Interviewer: The target is a type II toxin-antitoxin system HicA family toxin from Acidobacteriota, possibly just one domain of it.

Target sequence: MSLTEKQKRLLRTIVAEPAMADAKFGELQRLLTALGAKSIRGESGQMAFALPDGVLLALSWPNSQDAVRGYQLASLSQALRRAGLAEK

Starting minibinder: SRESREMARFFRERLERARSLEQLENLFEVLMQFAAGGDRAAARVFVELLGKVSPEDLRAIRDRLERVARTGKGRRVVRYVDEALAARRQ

The two are predicted to dock like this:
Amino acid sequence: MSLTEKQKRLLRTIVAEPAMADAKFGELQRLLTALGAKSIRGESGQMAFALPDGVLLALSWPNSQDAVRGYQLASLSQALRRAGLAEK
Amino acid sequence: SRESREMARFFRERLERARSLEQLENLFEVLMQFAAGGDRAAARVFVELLGKVSPEDLRAIRDRLERVARTGKGRRVVRYVDEALAARRQ
Repeated sequence: MSLTEKQKRLLRTIVAEPAMADAKFGELQRLLTALGAKSIRGESGQMAFALPDGVLLALSWPNSQDAVRGYQLASLSQALRRAGLAEK
Repeated sequence: SRESREMARFFRERLERARSLEQLENLFEVLMQFAAGGDRAAARVFVELLGKVSPEDLRAIRDRLERVARTGKGRRVVRYVDEALAARRQ
């Protein structure tokens, strides 16, 4: 998968310092897709992401223009590390 | 429907591929959230996963969930656990 420079910066920030990441939900969804995640949308405004290594993450789905919440970014950081998608 | 089949396939593939307790717990948490939200395809896979859990553990899970189940979504999850316990009639 090929990431843009903005996506690479966002990924590094989420992995290293999730509290400092600043992303809209749409940007996060596009990053996960670029990393090879598959997704499914629930009826109650949730999305599940299956990362390539089989790690699952569920996110409450706000408006795509809304900032992603800090606890969601921390959960995502852990999921990325478990899936082997974190760069060190 | 097509959406329901896609949802079921998405989760069932992950159930079939799970190799560790950590992967099963991860799937359990996500399935529970979707089932609580009313996604019937996810609920069916959730009940299948609960069928792999001992009746003793199911009762413990039920009691824990009932203590915090203050919403319709929470009550729905308790009902799915009750369904799994009922299917275990010996």

Designer: All structures and binding effects here are model predictions, so experiments might show something different.

Interviewer: Quick sanity check on the first trial, Q33E with F34N in the binder's second helix: gain, loss, or wash?

Designer: A predicted loss. F34 lies across the target's G42, Q46, M47 and A48. The smaller, polar N34 covers only Q46, though it hydrogen-bonds to M47's backbone. E33 rests against the target's A58 but lacks Q33's backbone hydrogen bond to Q46. The new contacts probably can't repay the lost nonpolar cover.

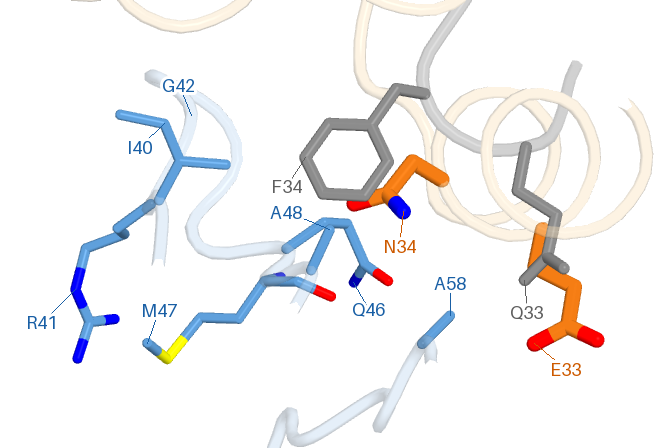
F34N and Q33E near target I40–G42, Q46–A48 and A58, with old side chains gray, new ones orange and target residues blue. Each close-up shows one of several predicted models, with close polar atoms joined by dashes; the description keeps to bonds found in a majority of the models.

Interviewer: Do F11M and V30A improve complementarity with the target?

Designer: No, predicted binding worsens sharply, and the binder has no reliable placement. F11, in the first helix, normally meets the target's I40, while V30, in the second, sits on L56, L57 and A58. Losing a ring and shortening valine may both leave gaps.

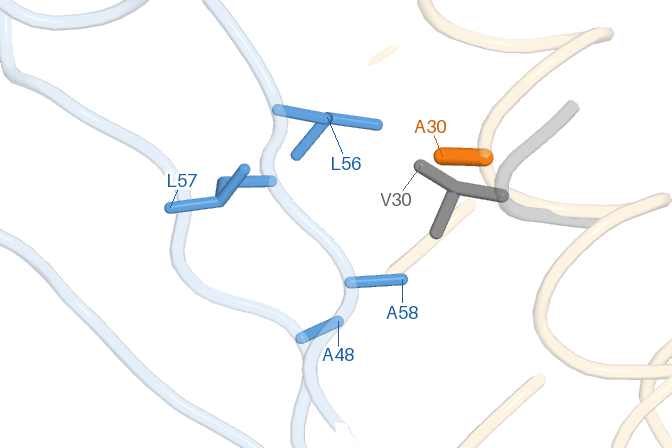
V30A with target A48, L56, L57 and A58.

Interviewer: Does the variant with R14Q and F34Y weaken or strengthen the association?

Designer: It is predicted to weaken it. Q14 touches the target's L56, as R14 does. Y34 gains hydrogen bonds to the backbone of target I40 and A48 but leaves M47. Burying a hydroxyl costs it its bonds to water, so the new ones may bring no net benefit.

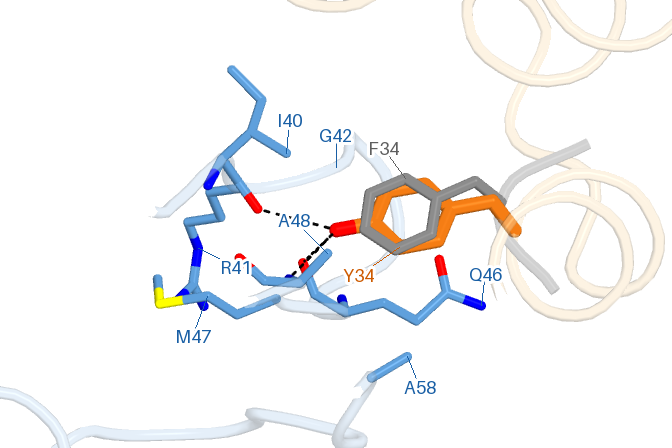
F34Y beside target I40–G42, Q46–A48 and A58.

Interviewer: Do F10I and F34Y make the complex less stable?

Designer: Yes, far less stable in the prediction, with no dependable pose. The binder's F10 spans the target's K38, S39, I40, A48, A50 and L56, a broad strand surface that suits a flat ring. Y34 still docked in the previous trial, so I suspect the isoleucine, though this pairing doesn't prove it.

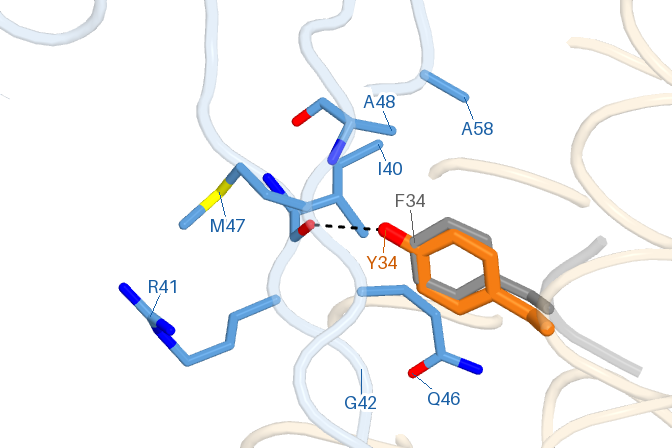
F34Y against target I40–G42, Q46–A48 and A58.

Interviewer: Could M7H and E22Q give the binder a tighter hold?

Designer: No, the predicted hold stays similar. H7 keeps methionine's contact with the target's I40 and adds a hydrogen bond to R41's backbone. Neutral Q22 gives up the salt bridge to the target's R82, and the binder's D39 loses its contacts with target E43. The changes may offset one another. The starting design remains the incumbent.

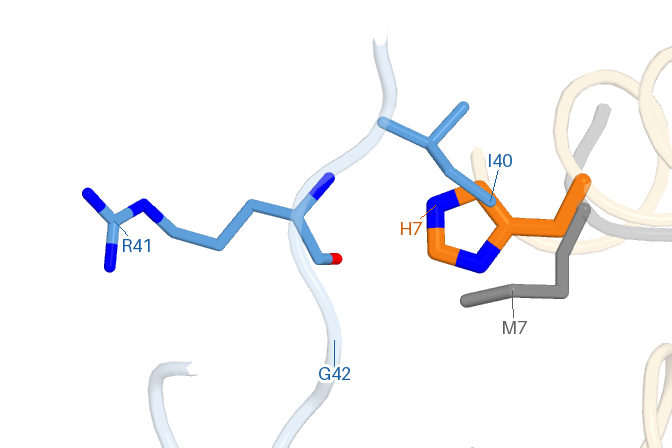
M7H next to target I40, R41 and G42.

Interviewer: What about F11Y with G37Q: gain, loss, or wash?

Designer: A large predicted loss. Y11 leaves the target's I40 and only grazes A48. G37 just brushes the target's S44, whereas Q37 reaches Q46. The hydroxyl may sit poorly in nonpolar surroundings, or the end of the second helix may need glycine's flexibility.

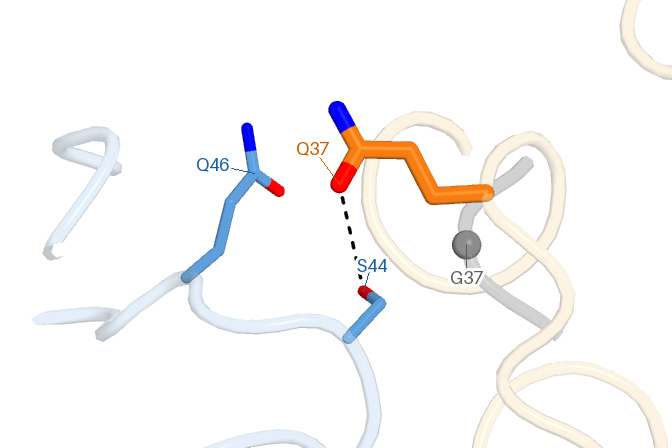
G37Q with target S44 and Q46.

Interviewer: Do Q33K and A41V make for a better fit?

Designer: Yes, predicted binding improves, and this becomes the incumbent. K33 retains the backbone hydrogen bond to the target's Q46. V41, in the third helix, skims target E43, where alanine had no steady contact. Elsewhere, binder R14 reaches A50, F34 reaches A58, and Q23 hydrogen-bonds to D53's backbone. The benefit may come from slight reseating, since the replacements add little directly.

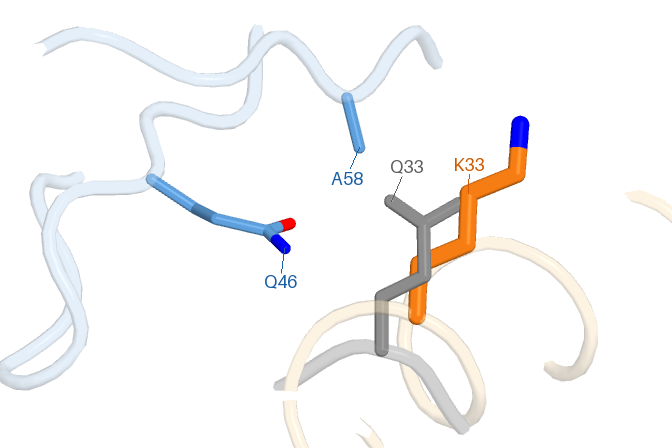
Q33K alongside target Q46 and A58.

Interviewer: Do the binder replacements D39Q and R40T weaken or strengthen the association?

Designer: They weaken it, by prediction. D39, in a loop, hydrogen-bonds to the backbone of the target's E43, despite their like charges. Q39 removes the repulsion but also the bond, and T40 loses arginine's faint contact with E43. The incumbent's Q23–D53 and F34–A58 contacts go too. Relieving the charge apparently doesn't make up for all that.

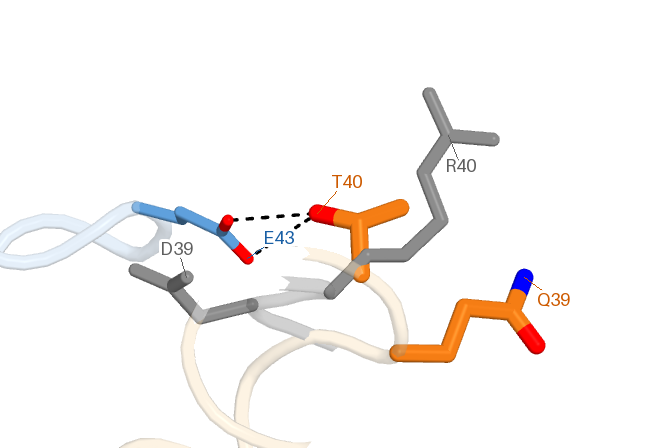
D39Q and R40T near target E43, with the old binder laid onto the new pose.

Interviewer: Do F10I and V30M destabilize the complex?

Designer: Yes, the predicted association is much less stable, and no convincing pose emerges. Isoleucine again probably can't cover the surface under F10. Methionine may also crowd the target's L56–A58 stretch, where compact V30 fits.

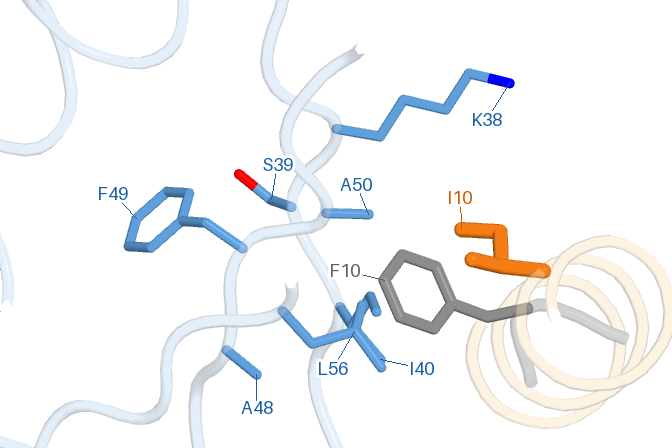
F10I over target K38–I40, A48–A50 and L56.

Interviewer: Could F11Y and D39H tighten the hold?

Designer: No, the modelled hold is far looser. H39 preserves the hydrogen bond to the target's E43 without the repulsion, but Y11 only skims I40 and A48. The binder's second helix loses contacts with target G42, Q46 and L57, although E22 regains its salt bridge to R82. Y11 features in another large loss, making it the likelier culprit.

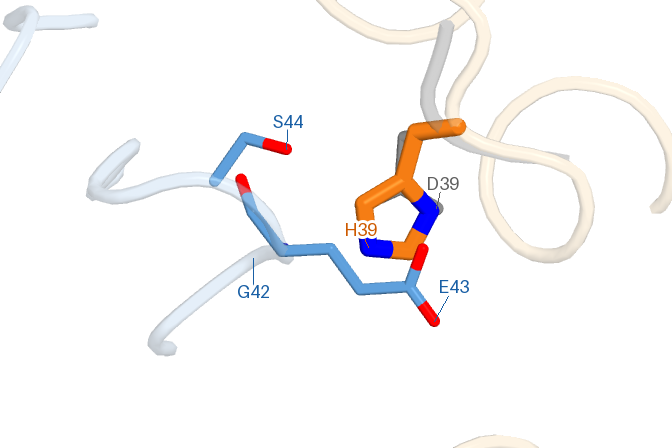
D39H beside target G42, E43 and S44.

Interviewer: A quick check on F10T with F34W: gain, loss, or wash?

Designer: A heavy predicted loss, with the binder's position left uncertain. Threonine offers little of F10's broad nonpolar face, and tryptophan may be too bulky for F34's place over the target's G42 and A48. Either could be responsible.

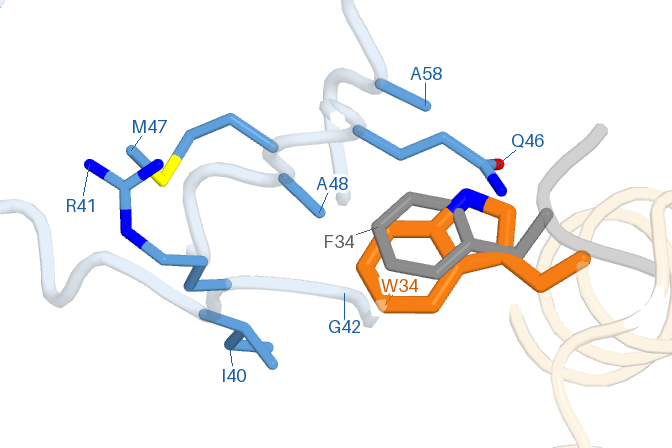
F34W with target I40–G42, Q46–A48 and A58.

Interviewer: Do K33Q and F34M improve complementarity?

Designer: Yes, predicted binding improves, and both carry forward. Q33 restores the starting residue and only lightly contacts the target's Q46 and A58. M34 now makes the backbone hydrogen bond to Q46 and nestles against Q46, A48 and A58. Binder F11 shifts from I40 to A48 and L56, which F10 vacates. Flexible methionine may let the helices settle differently, though its effect isn't isolated.

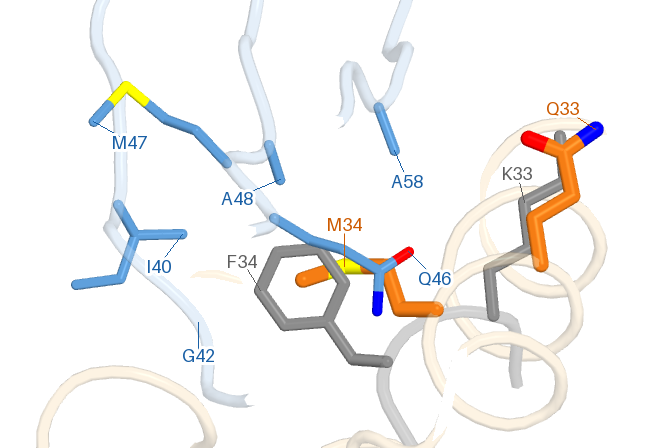
F34M and K33Q near target I40, G42, Q46–A48 and A58.

Interviewer: Does the variant with F11L and D39F bind more weakly or more strongly?

Designer: Much more weakly in the prediction, with no trustworthy pose. Leucine is nonpolar but may not fill F11's space against the target's A48 and L56. Phenylalanine at binder position 39 puts a greasy ring by the target's charged E43 and has no side-chain group to hydrogen-bond there.

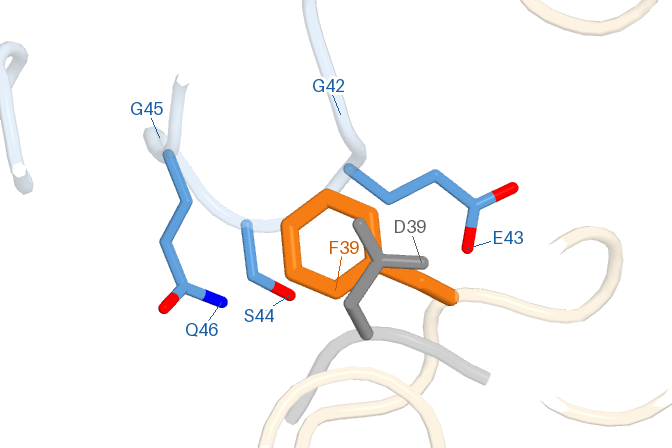
D39F near target G42–Q46, with the variant laid onto the earlier design's pose.

Interviewer: Do M7F and R14E make the association less stable?

Designer: No, it is predicted to become more stable, giving a new incumbent. M7 by now only brushes the target's I40, R41 and G42, while F7 lies against I40 and G42. Glycine has no side chain, so a ring can come close. E14 keeps arginine's contacts with target A50 and L56 and adds a salt bridge to K38, although binder R17 now sits near that same positive charge. Both replacements plausibly help.

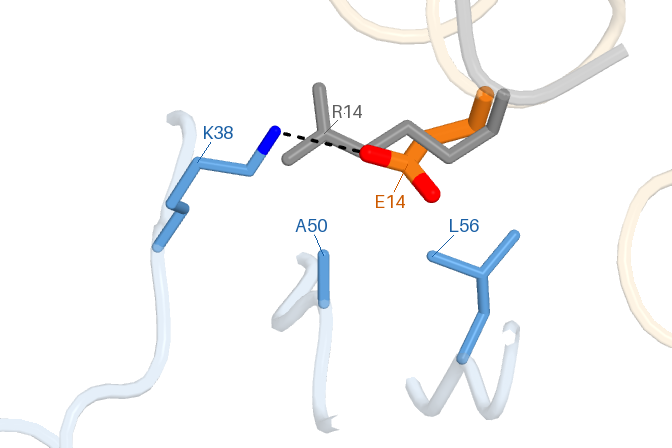
R14E with target K38, A50 and L56.

Interviewer: Could E6Q and F7Y give a firmer grip?

Designer: No, the predicted grip is looser. Q6 grazes the target's I40 just as E6 does, and Y7 covers I40 and G42 like F7. Binder L27 loses target L56, but F11 gains it, and E13 forms a salt bridge with K38. These contacts don't clearly explain the loss.

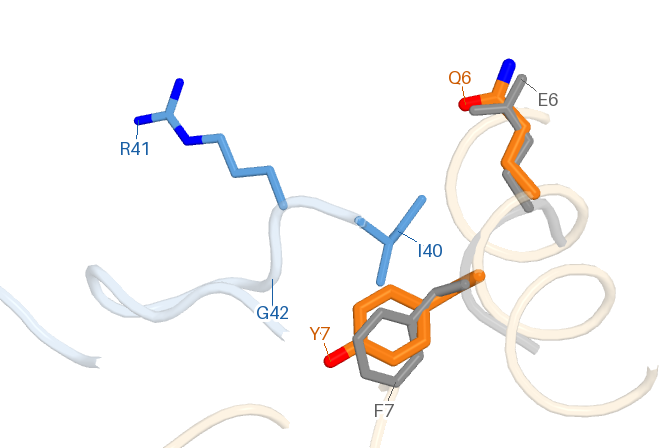
F7Y and E6Q beside target I40, R41 and G42.

Interviewer: And N26Y with M34L: gain, loss, or wash?

Designer: A large predicted loss. N26 touches the target's L56 and hydrogen-bonds to its backbone. Y26 gives that up to lean on V55 and R82, and binder L27 also leaves L56. Branched L34 keeps the backbone bond to target Q46 but misses M47 and A48. Both ends of this helix's contact patch seem to suffer.

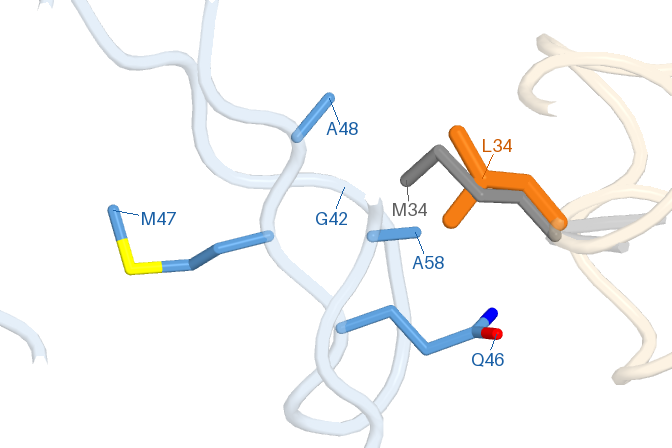
M34L against target G42, Q46–A48 and A58.

Interviewer: Do L27E and Q33W improve the fit?

Designer: No, predicted binding worsens greatly, and the binder finds no clear position. L27E puts a charge against the target's nonpolar L56. Q33 hydrogen-bonds to the backbone of target A58 in the incumbent, and bulky tryptophan probably can't reproduce that geometry.

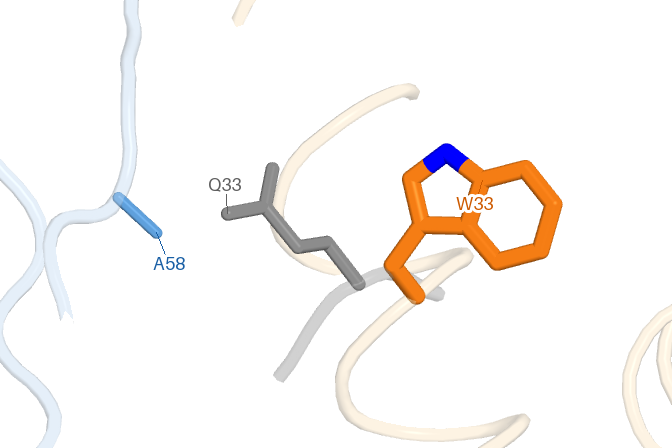
Q33W near target A58, with the variant laid onto the earlier design's pose.

Interviewer: Which design comes out best overall?

Designer: The incumbent carrying M7F, R14E, F34M and A41V, with position 33 back at glutamine. It is predicted to bind far better than the start, with a confidently modelled interface.

Final sequence: SRESREFARFFREELERARSLEQLENLFEVLMQMAAGGDRVAARVFVELLGKVSPEDLRAIRDRLERVARTGKGRRVVRYVDEALAARRQ

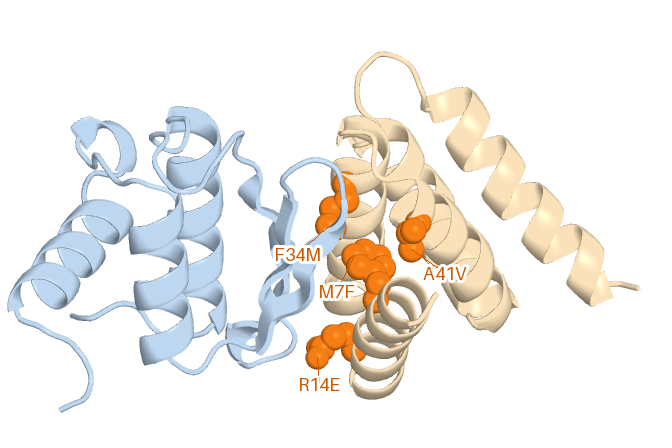
The final complex, with the target pale blue, the binder pale orange and side chains that differ from the start as orange spheres.

Interviewer: What does this target want from a binder?

Designer: The predictions favor nonpolar cover of its exposed strands, edged with polar contacts. Replacements came in pairs, so individual preferences are inferences.

In the binder's first helix, they favor phenylalanine at 7, 10 and 11, covering the target's K38–I40, G42, A48 and A50, plus glutamate at 14 to pair with K38. In the second, they favor L27 and compact V30 against target L56, and flexible M34 over Q46–A48 and A58. Binder Q23, N26, Q33 and D39 supply hydrogen bonds to the target's backbone at D53, L56, A58 and E43, respectively. The salt bridge to R82 appears dispensable.

The predictions argue against replacing F10 or F11, resizing V30, putting a charge at 27, or placing large rings at 26, 33 or 39. At 34, variants with asparagine, tyrosine, tryptophan or leucine all fare worse. An extra hydrogen bond or one less repulsion seems to count for little when the nonpolar fit is disturbed.